The target is adenylate kinase from Lactococcus: MKIVIIGDSGSGKSTLARKISEKNGIPVFHQDTVWLKTLSKEAVRESTQSFLFQNKGSWIIDGNYRDSIELKLPQADFVLWLQISPLKALYRVIIRSIKRRMGKRKPDIPEDFTEKFDKEWLEFLNYVWHSPKRNKISLGEKIDEFDKWNQTYVIRNKKDKDNAIKIIHTAYYFDKNKKRMSA

The starting binder is a nanobody, numbered sequentially along its chain rather than by an antibody scheme: QVQLVESGGGLVQPGGSLRLSCAASGFIGGIDIMAWFRQAPGKEREGVSWLDLDTDETTYVDSVKDRFTISRHNANNTVYLQMNMLKPEDTAIYYCAAINLLFDDDDPDKAGYWGQGTQVTVSS

A model of the two together, with the target as the first chain:
């Protein structure tokens, strides 16, 4: 069983991947781990290839990484696509900014380290607001390219997450027991 | 735009200590992680330590664990790397990095911002 997890930043991809891995005993690869260690897309591609070579049976790969998505998406039995609303994405960024300002308003904290509400801040908010739409278009194009819509489960909330975990657990358990019965 | 300026590099004997500083200025609203990377001669740049700006959680590569400490000082807008028990293998150019996880993970600008680097040399 081969599972690809993609979606918006801050949507809980890594958490969902870990839950499915732990519940079913399926190896998981978090592509962001390599990204954070290297800041290199080529390193992510190479590490993904290595993971796939070492795990030819069941696996979970967590990450978008469209430049190397052909390594994982064509093989997927399940594509879990986590989506968040533009409002939720914006809310998270604004609340983070407020928390950072509150933590930095101690008497000895310099103003220069606090976030400024200027043109760059507005441009960043605009980027965040439009991010779910950009991802929906670009990831949707990849799913179309590899004809994977029938394997795709869109996840927008906790109920969708819980349902995806249940469907995968049942499908994985049934597949293992069917093979044992036929042997 | 985030600007990062490293300082505190130098020549030190094995077993010595150095404290690297990274002064951050400009727009930090998109920055989730401050990190230190290093590049030894003839080697690829590698991550050394990471600081999550929201949780203050710290992470280290195994080769520096218990010797290096990443921290920040709110009053100075500065991230530090305290390097103790330095070894010749720690000789490298050290880079401060600011990482944005809110951008698309395929976006080239998601790598964020780099400092100019500061040389650390550990030799007898």
């Amino acid at each position: 069983m081969k599972i690809v997890i993609i979606g918006d930043s801050g949507s809980g991809k890594s958490t969902l991947a870990r839950k499915i891995s732990e519940k079913n005993g399926i190896p998981v690869f978090h592509q962001d781990t390599v990204w954070l260690k290297t800041l290199s897309k080529e390193a992510v591609r190479e590490s993904t290839q290595s993971f796939l070579f070492q795990n030819k049976g069941s696996w979970i790969i967590d990450g978008n990484y469209r430049d190397s998505i052909e390594l994982k998406l064509p093989q997927a039995d399940f594509v879990l696509w986590l989506q968040i609303s533009p409002l939720k994405a914006l809310y998270r960024v604004i609340i983070r900014s407020i928390k950072r300002r509150m933590g930095k308003r101690k008497p000895d904290i310099p103003e220069d380290f606090t976030e400024k509400f200027d043109k760059e801040w507005l441009e960043f908010l605009n980027y965040v607001w439009h991010s779910p739409k950009r991802n929906k278009i670009s990831l949707g194009e990849k799913i179309d390219e590899f004809d994977k819509w029938n394997q795709t489960y869109v996840i927008r909330n906790k109920k969708d997450k819980d349902n995806a975990i249940k469907i995968i657990h049942t499908a994985y358990y049934f597949d293992k027991n069917k093979k044992r019965m036929s042997a | 735009q985030v600007q990062l300026v490293e300082s505190g590099g130098g020549l030190v004997q094995p077993g010595g200590s150095l404290r690297l500083s990274c002064a951050a200025s400009g727009f930090i609203g998109g920055i989730d992680i401050m990190a230190w990377f290093r590049q030894a001669p003839g080697k690829e740049r590698e991550g050394v330590s990471w600081l999550d700006l929201d949780t203050d959680e710290t992470t280290y590569v195994d080769s520096v664990k218990d010797r290096f400490t990443i921290s920040r000082h709110n009053a100075n807008n500065t991230v530090y790397l305290q390097m103790n028990m330095l070894k010749p293998e720690d000789t490298a150019i050290y880079y401060c990095a600011a990482i944005n996880l809110l951008f698309d993970d395929d976006d080239p600008d998601k790598a964020g911002y780099w400092g100019q680097g500061t040389q650390v040399t550990v030799s007898s």

Every structure and outcome here is a computed prediction, and none is a laboratory measurement.

What does F27H/I28R/D106L do to the starting binder? In CDR1, F27 rests against target E120, W121 and F124, while I28 touches target F113 and R100. In CDR3, D106 forms a salt bridge to target R66 and hydrogen bonds with K41 and Y65. The step is predicted to impair binding. H27 keeps only W121, R28 pairs with target E115 but sits near the like-charged K104, and L106 trades its polar bonds for packing on R66 and S138. Any of these could contribute, and the starting design remains the current lead.

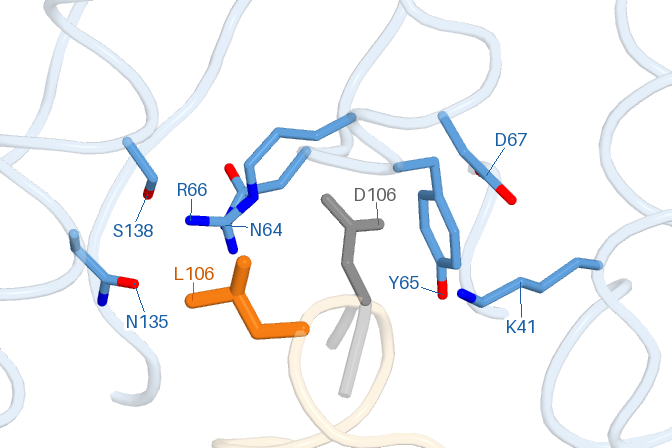
D106L near target K41, Y65, R66 and S138, with the old side chain gray, the new one orange and target residues blue. Dashes in these pictures mark polar contacts in a single prediction; the text counts only contacts that most of the models share.

How does D106V fare alone? This again removes the acid that pairs with target R66, and it is predicted to be harmless. Valine keeps only the backbone hydrogen bond to K41, while the binder shifts and its D54 gains a salt bridge to target R96. The acid at 106 therefore seems dispensable, perhaps because other contacts compensate. With no gain, the current lead stays.

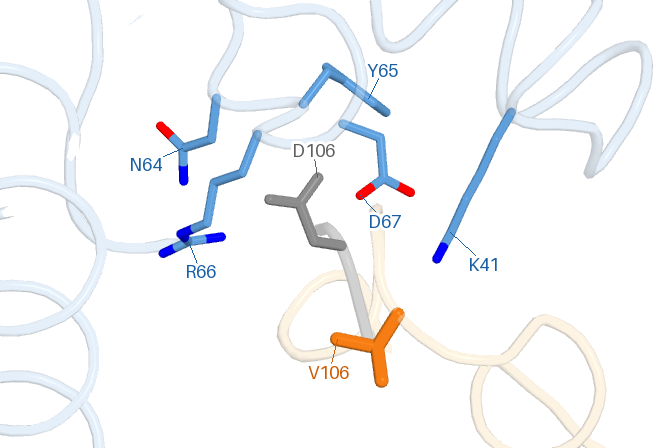
D106V beside target K41, Y65 and R66.

What about W50M/D54W/F103Y? In CDR2, W50 lies against target L36 and K37, and D54 touches R96 and pairs with R100. CDR3's F103 contacts target F124 and Y127. The variant ranks far lower, with no reliable binding pose to inspect. Losing W50's broad ring or D54's charge could matter, but this step cannot separate the changes.

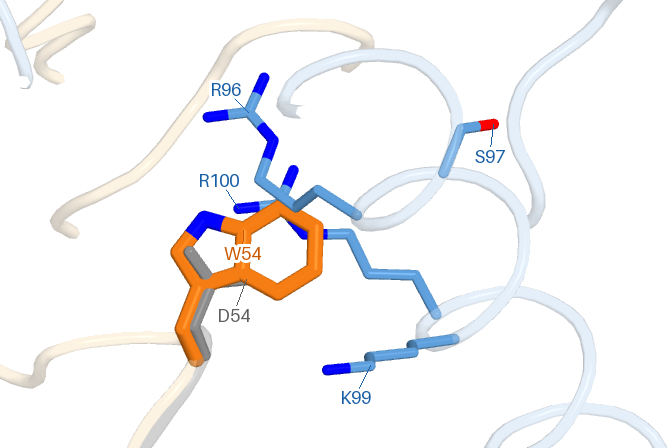
D54W near target R96 and R100, with the variant overlaid on the earlier pose.

Where does I31W/L53K/D106W lead? CDR1's I31 bonds to target R100 through its backbone, CDR2's L53 grazes the same arginine, and D106 pairs with R66. The combination is expected to hurt badly, and its placement on the target is uncertain. The bulky tryptophans, or a lysine near positive R100, are possible causes.

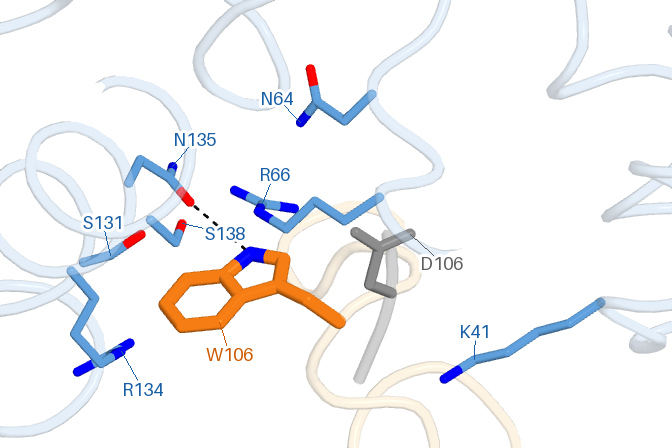
D106W among target K41, R66, R134 and S138.

What happens with I28T/L102A/D105P? I28 touches target F113 and R100. In CDR3, L102 sits against target R96 and F124, and D105 hydrogen bonds to N64 and contacts Y65. This binder is predicted to bind much worse, again without a trustworthy pose. Smaller side chains offer less packing surface and proline restricts a loop, though neither explanation is tested separately.

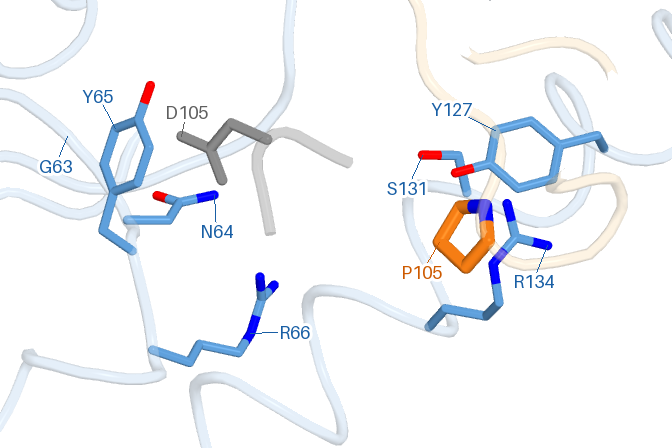
D105P near target N64, Y65 and R66, superimposed on the earlier pose.

How does the interface respond to D107Q? This CDR3 aspartate only brushes target Y127. The change is predicted to be harmful. Glutamine makes equally little contact, but the binder shifts, losing hydrogen bonds from W50 to target L36 and from L101 to target S9. The local contacts don't explain this; the aspartate may help shape the loop.

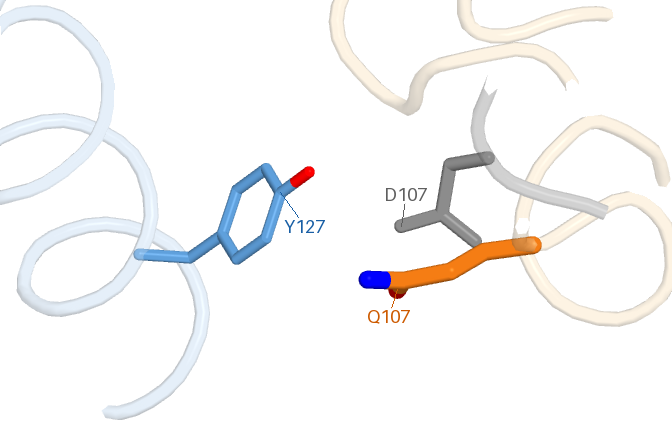
D107Q next to target Y127.

What comes of G30S/D106E/G112K? CDR1's G30 lightly touches target R96 and F124, D106 pairs with R66, and CDR3's G112 has no consistent partner. The step is predicted to improve binding, and it becomes the current lead. S30 now rests on target F124, while K112 lies against W35 and L39 and hydrogen bonds to the L39 backbone. E106 keeps the R66 salt bridge, and the binder's D105 joins it. Putting side chains where glycines left room plausibly helps, but the credit belongs to the set.

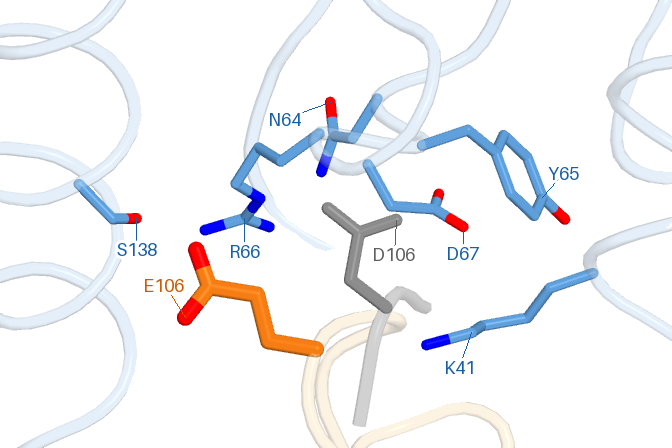
D106E near target K41, Y65 and R66.

What does I28T do by itself? In the current lead, I28 makes only glancing contact with target R100 and F113. The variant ranks lower. T28 bonds to R100 through its backbone, but elsewhere the binder's F37 leaves target T38 and W50 loses its bond to L36. Such distant losses suggest a subtle effect on how the binder sits.

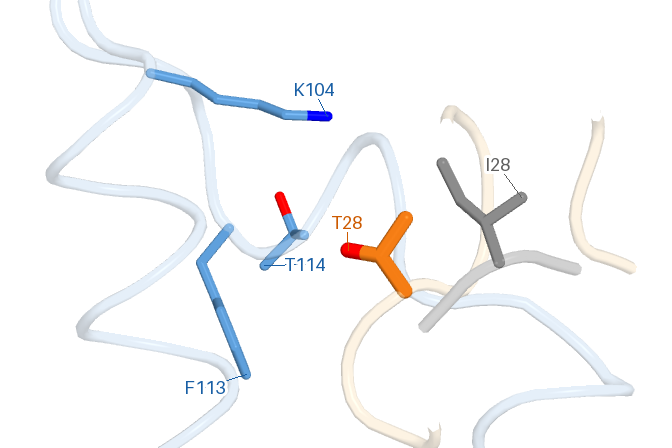
I28T near target K104, F113 and T114.

And P108E? This CDR3 proline just reaches target K41. The change is predicted to be helpful and is carried forward. Glutamate settles against K41, and the binder gains packing from Q1 to target E120, I99 to W35, and N100 to F124. An acid suits a lysine neighbor, although no salt bridge appears. Removing proline may also let the loop seat itself better.

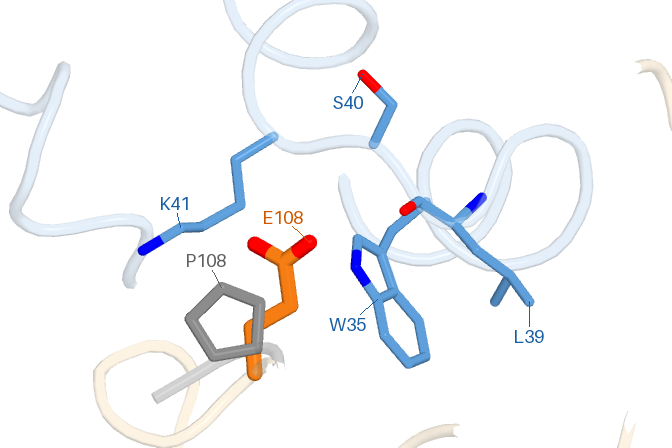
P108E beside target L39, S40 and K41.

What is the effect of G29L? This CDR1 glycine hydrogen bonds to target R100 through its backbone. Predicted binding is about unchanged, so the current lead stands. Leucine preserves the bond and reaches target R101, but the binder's I28 and N77 both lose F113. The gain and losses may cancel.

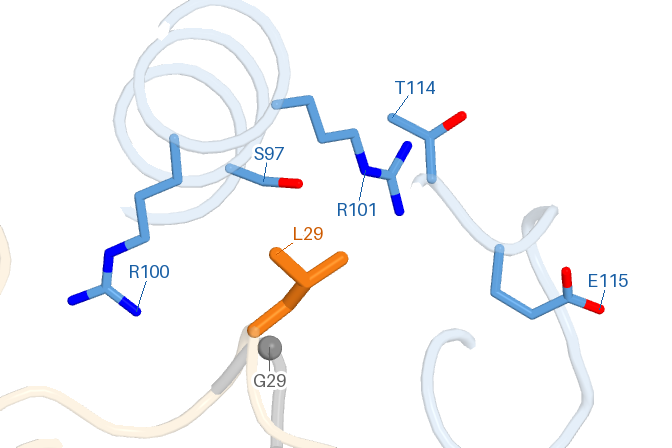
G29L near target R100, R101 and E115.

How does G29N/D54W/K112F compare? G29 bonds to target R100, D54 forms a salt bridge with it, and K112 both touches and hydrogen bonds to target L39. The step is predicted to impair binding severely. The pose moves, with N29 reaching target R96, R100 and F124, W54 meeting G10, R92 and R96, and F112 covering W35 and L39. The salt bridge at 54 and the hydrogen bond at 112 are gone. Both variants containing D54W fare very poorly, hinting that the acid suits these arginines, but neither isolates it.

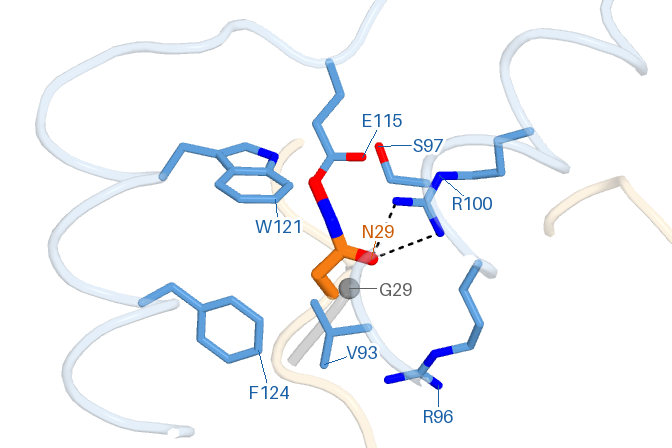
G29N near target R96, R100 and F124, with the old binder overlaid on the new pose.

What follows from G26I/F27W/L101M? CDR1's G26 has no regular contact, F27 lies against target E120, W121 and F124, and CDR3's L101 skims S9, W35 and L36. The variant ranks about level and is not adopted. I26 grazes E120, W27 has no lasting contact, and M101 packs against target D32, W35 and L36. Methionine's packing may offset the loss at 27, or F27 may matter less than it appears to.

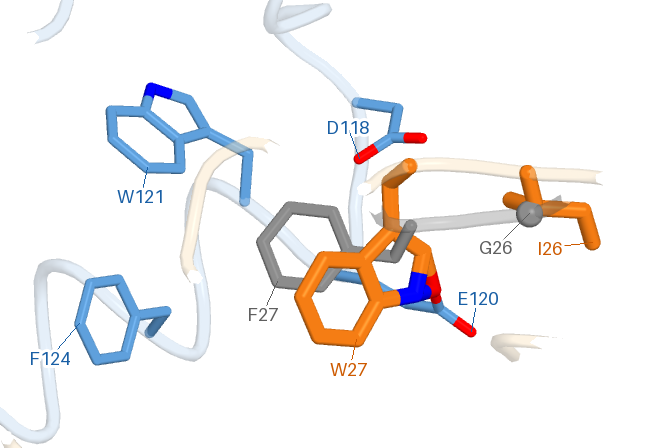
F27W and G26I near target E120, W121 and F124.

What if L101M comes as part of D32T/I99W/L101M? The binder's D32, in CDR1, pairs with target R96. CDR3's I99 fits against target W35, L36 and L39, and L101 lightly touches that area. This combination is expected to hurt a great deal. T32 has no salt bridge, W99 misses W35, M101 makes only a backbone bond to S9, and the binder's W50 stops packing on L36. Since L101M was tolerated in the previous step, suspicion falls on the lost charge at 32 or the bulk at 99.

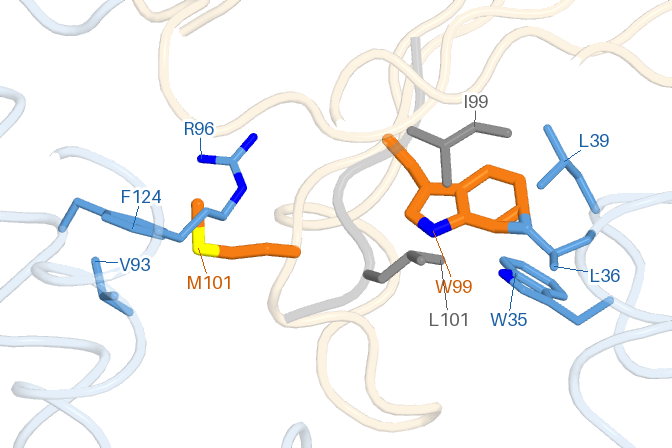
I99W and L101M near target W35, L36 and L39.

How does F103Y do without companions? F103 rests on the target's aromatic F124 and Y127. The change is predicted to be harmless, and the current lead is retained. Tyrosine keeps both contacts, presumably because it offers the same ring. This points toward W50M or D54W as the trouble in the earlier combination.

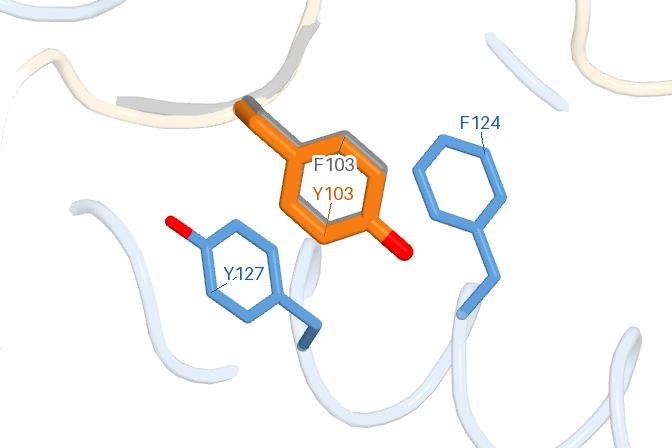
F103Y against target F124 and Y127.

What about the leucines of F27L/I99L/D105L? F27 contacts target E120, W121 and F124, and I99 contacts W35, L36 and L39. D105 now pairs with target R66 and hydrogen bonds with K41 and Y65. The variant is predicted to bind worse. L27 keeps its partners, but L99 loses L36 and L105 has no stable contact. Leucine cannot replace the aspartate's polar network, a likely cost, though the change at 99 may share the blame.

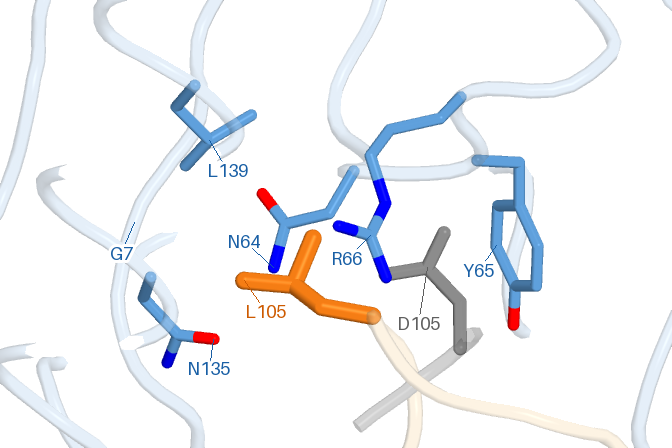
D105L near target N64, Y65 and R66.

How does I28L/L102Q/F103I turn out? I28 leans on target F113, L102 on F124, and F103 on both F124 and Y127. The variant ranks much lower. L28 exchanges F113 for a backbone bond to R100, Q102 meets target S9 instead, and I103 keeps only Y127. Neither CDR3 position now covers F124, suggesting that this aromatic patch needs nonpolar partners, although the changes act together.

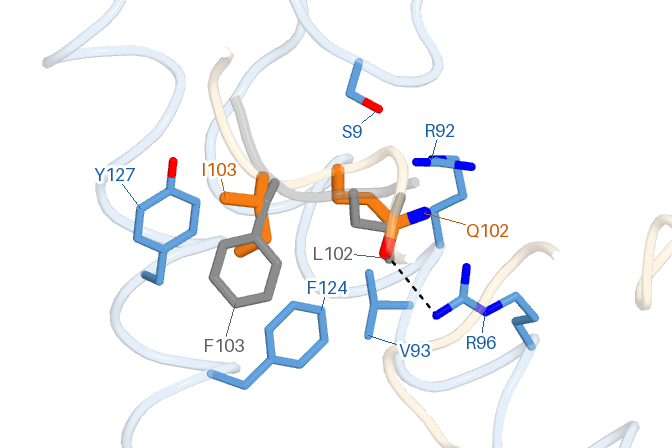
L102Q and F103I near target S9, F124 and Y127.

The best design overall carries G30S/D106E/P108E/G112K. It ranks far higher than the starting binder, with a confidently predicted interface: QVQLVESGGGLVQPGGSLRLSCAASGFIGSIDIMAWFRQAPGKEREGVSWLDLDTDETTYVDSVKDRFTISRHNANNTVYLQMNMLKPEDTAIYYCAAINLLFDDEDEDKAKYWGQGTQVTVSS

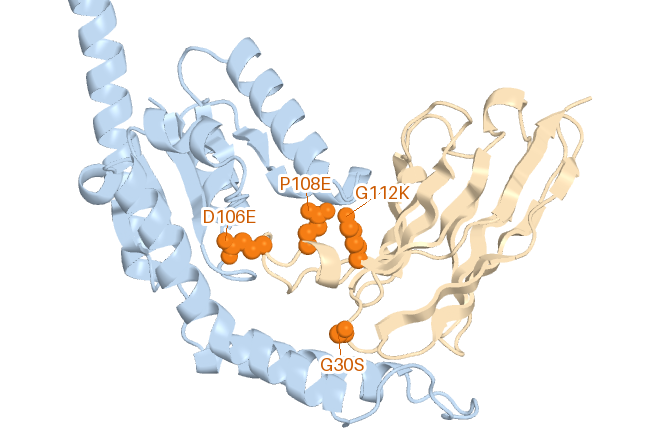
The whole final complex, with the target pale blue, the binder pale orange and side chains that differ from the start as orange spheres.

The predictions favor nonpolar cover on two target patches. W35, L36 and L39 are met by the binder's I33, I99 and framework F37 and W114, along with W50 and the long side chain of K112. Target F124 and Y127 take L102 and an aromatic ring at 103, either phenylalanine or tyrosine, with F27 and S30 alongside.

Around these patches, the predictions favor acids facing the target's positive residues: binder D32 at R96, D54 at R100, D105 at R66, D104 at R134 and E108 near K41. Position 106 is more forgiving, since valine can replace its starting acid. CDR1 backbone bonds to R96 and R100 complete the fit.

The single changes to avoid are I28T and D107Q, both at residues that seemed only lightly engaged. Evidence from combined changes is less certain, but it argues against removing the acids at 32, 54 and 105, placing tryptophan at 54 or 99, and stripping nonpolar cover from target F124.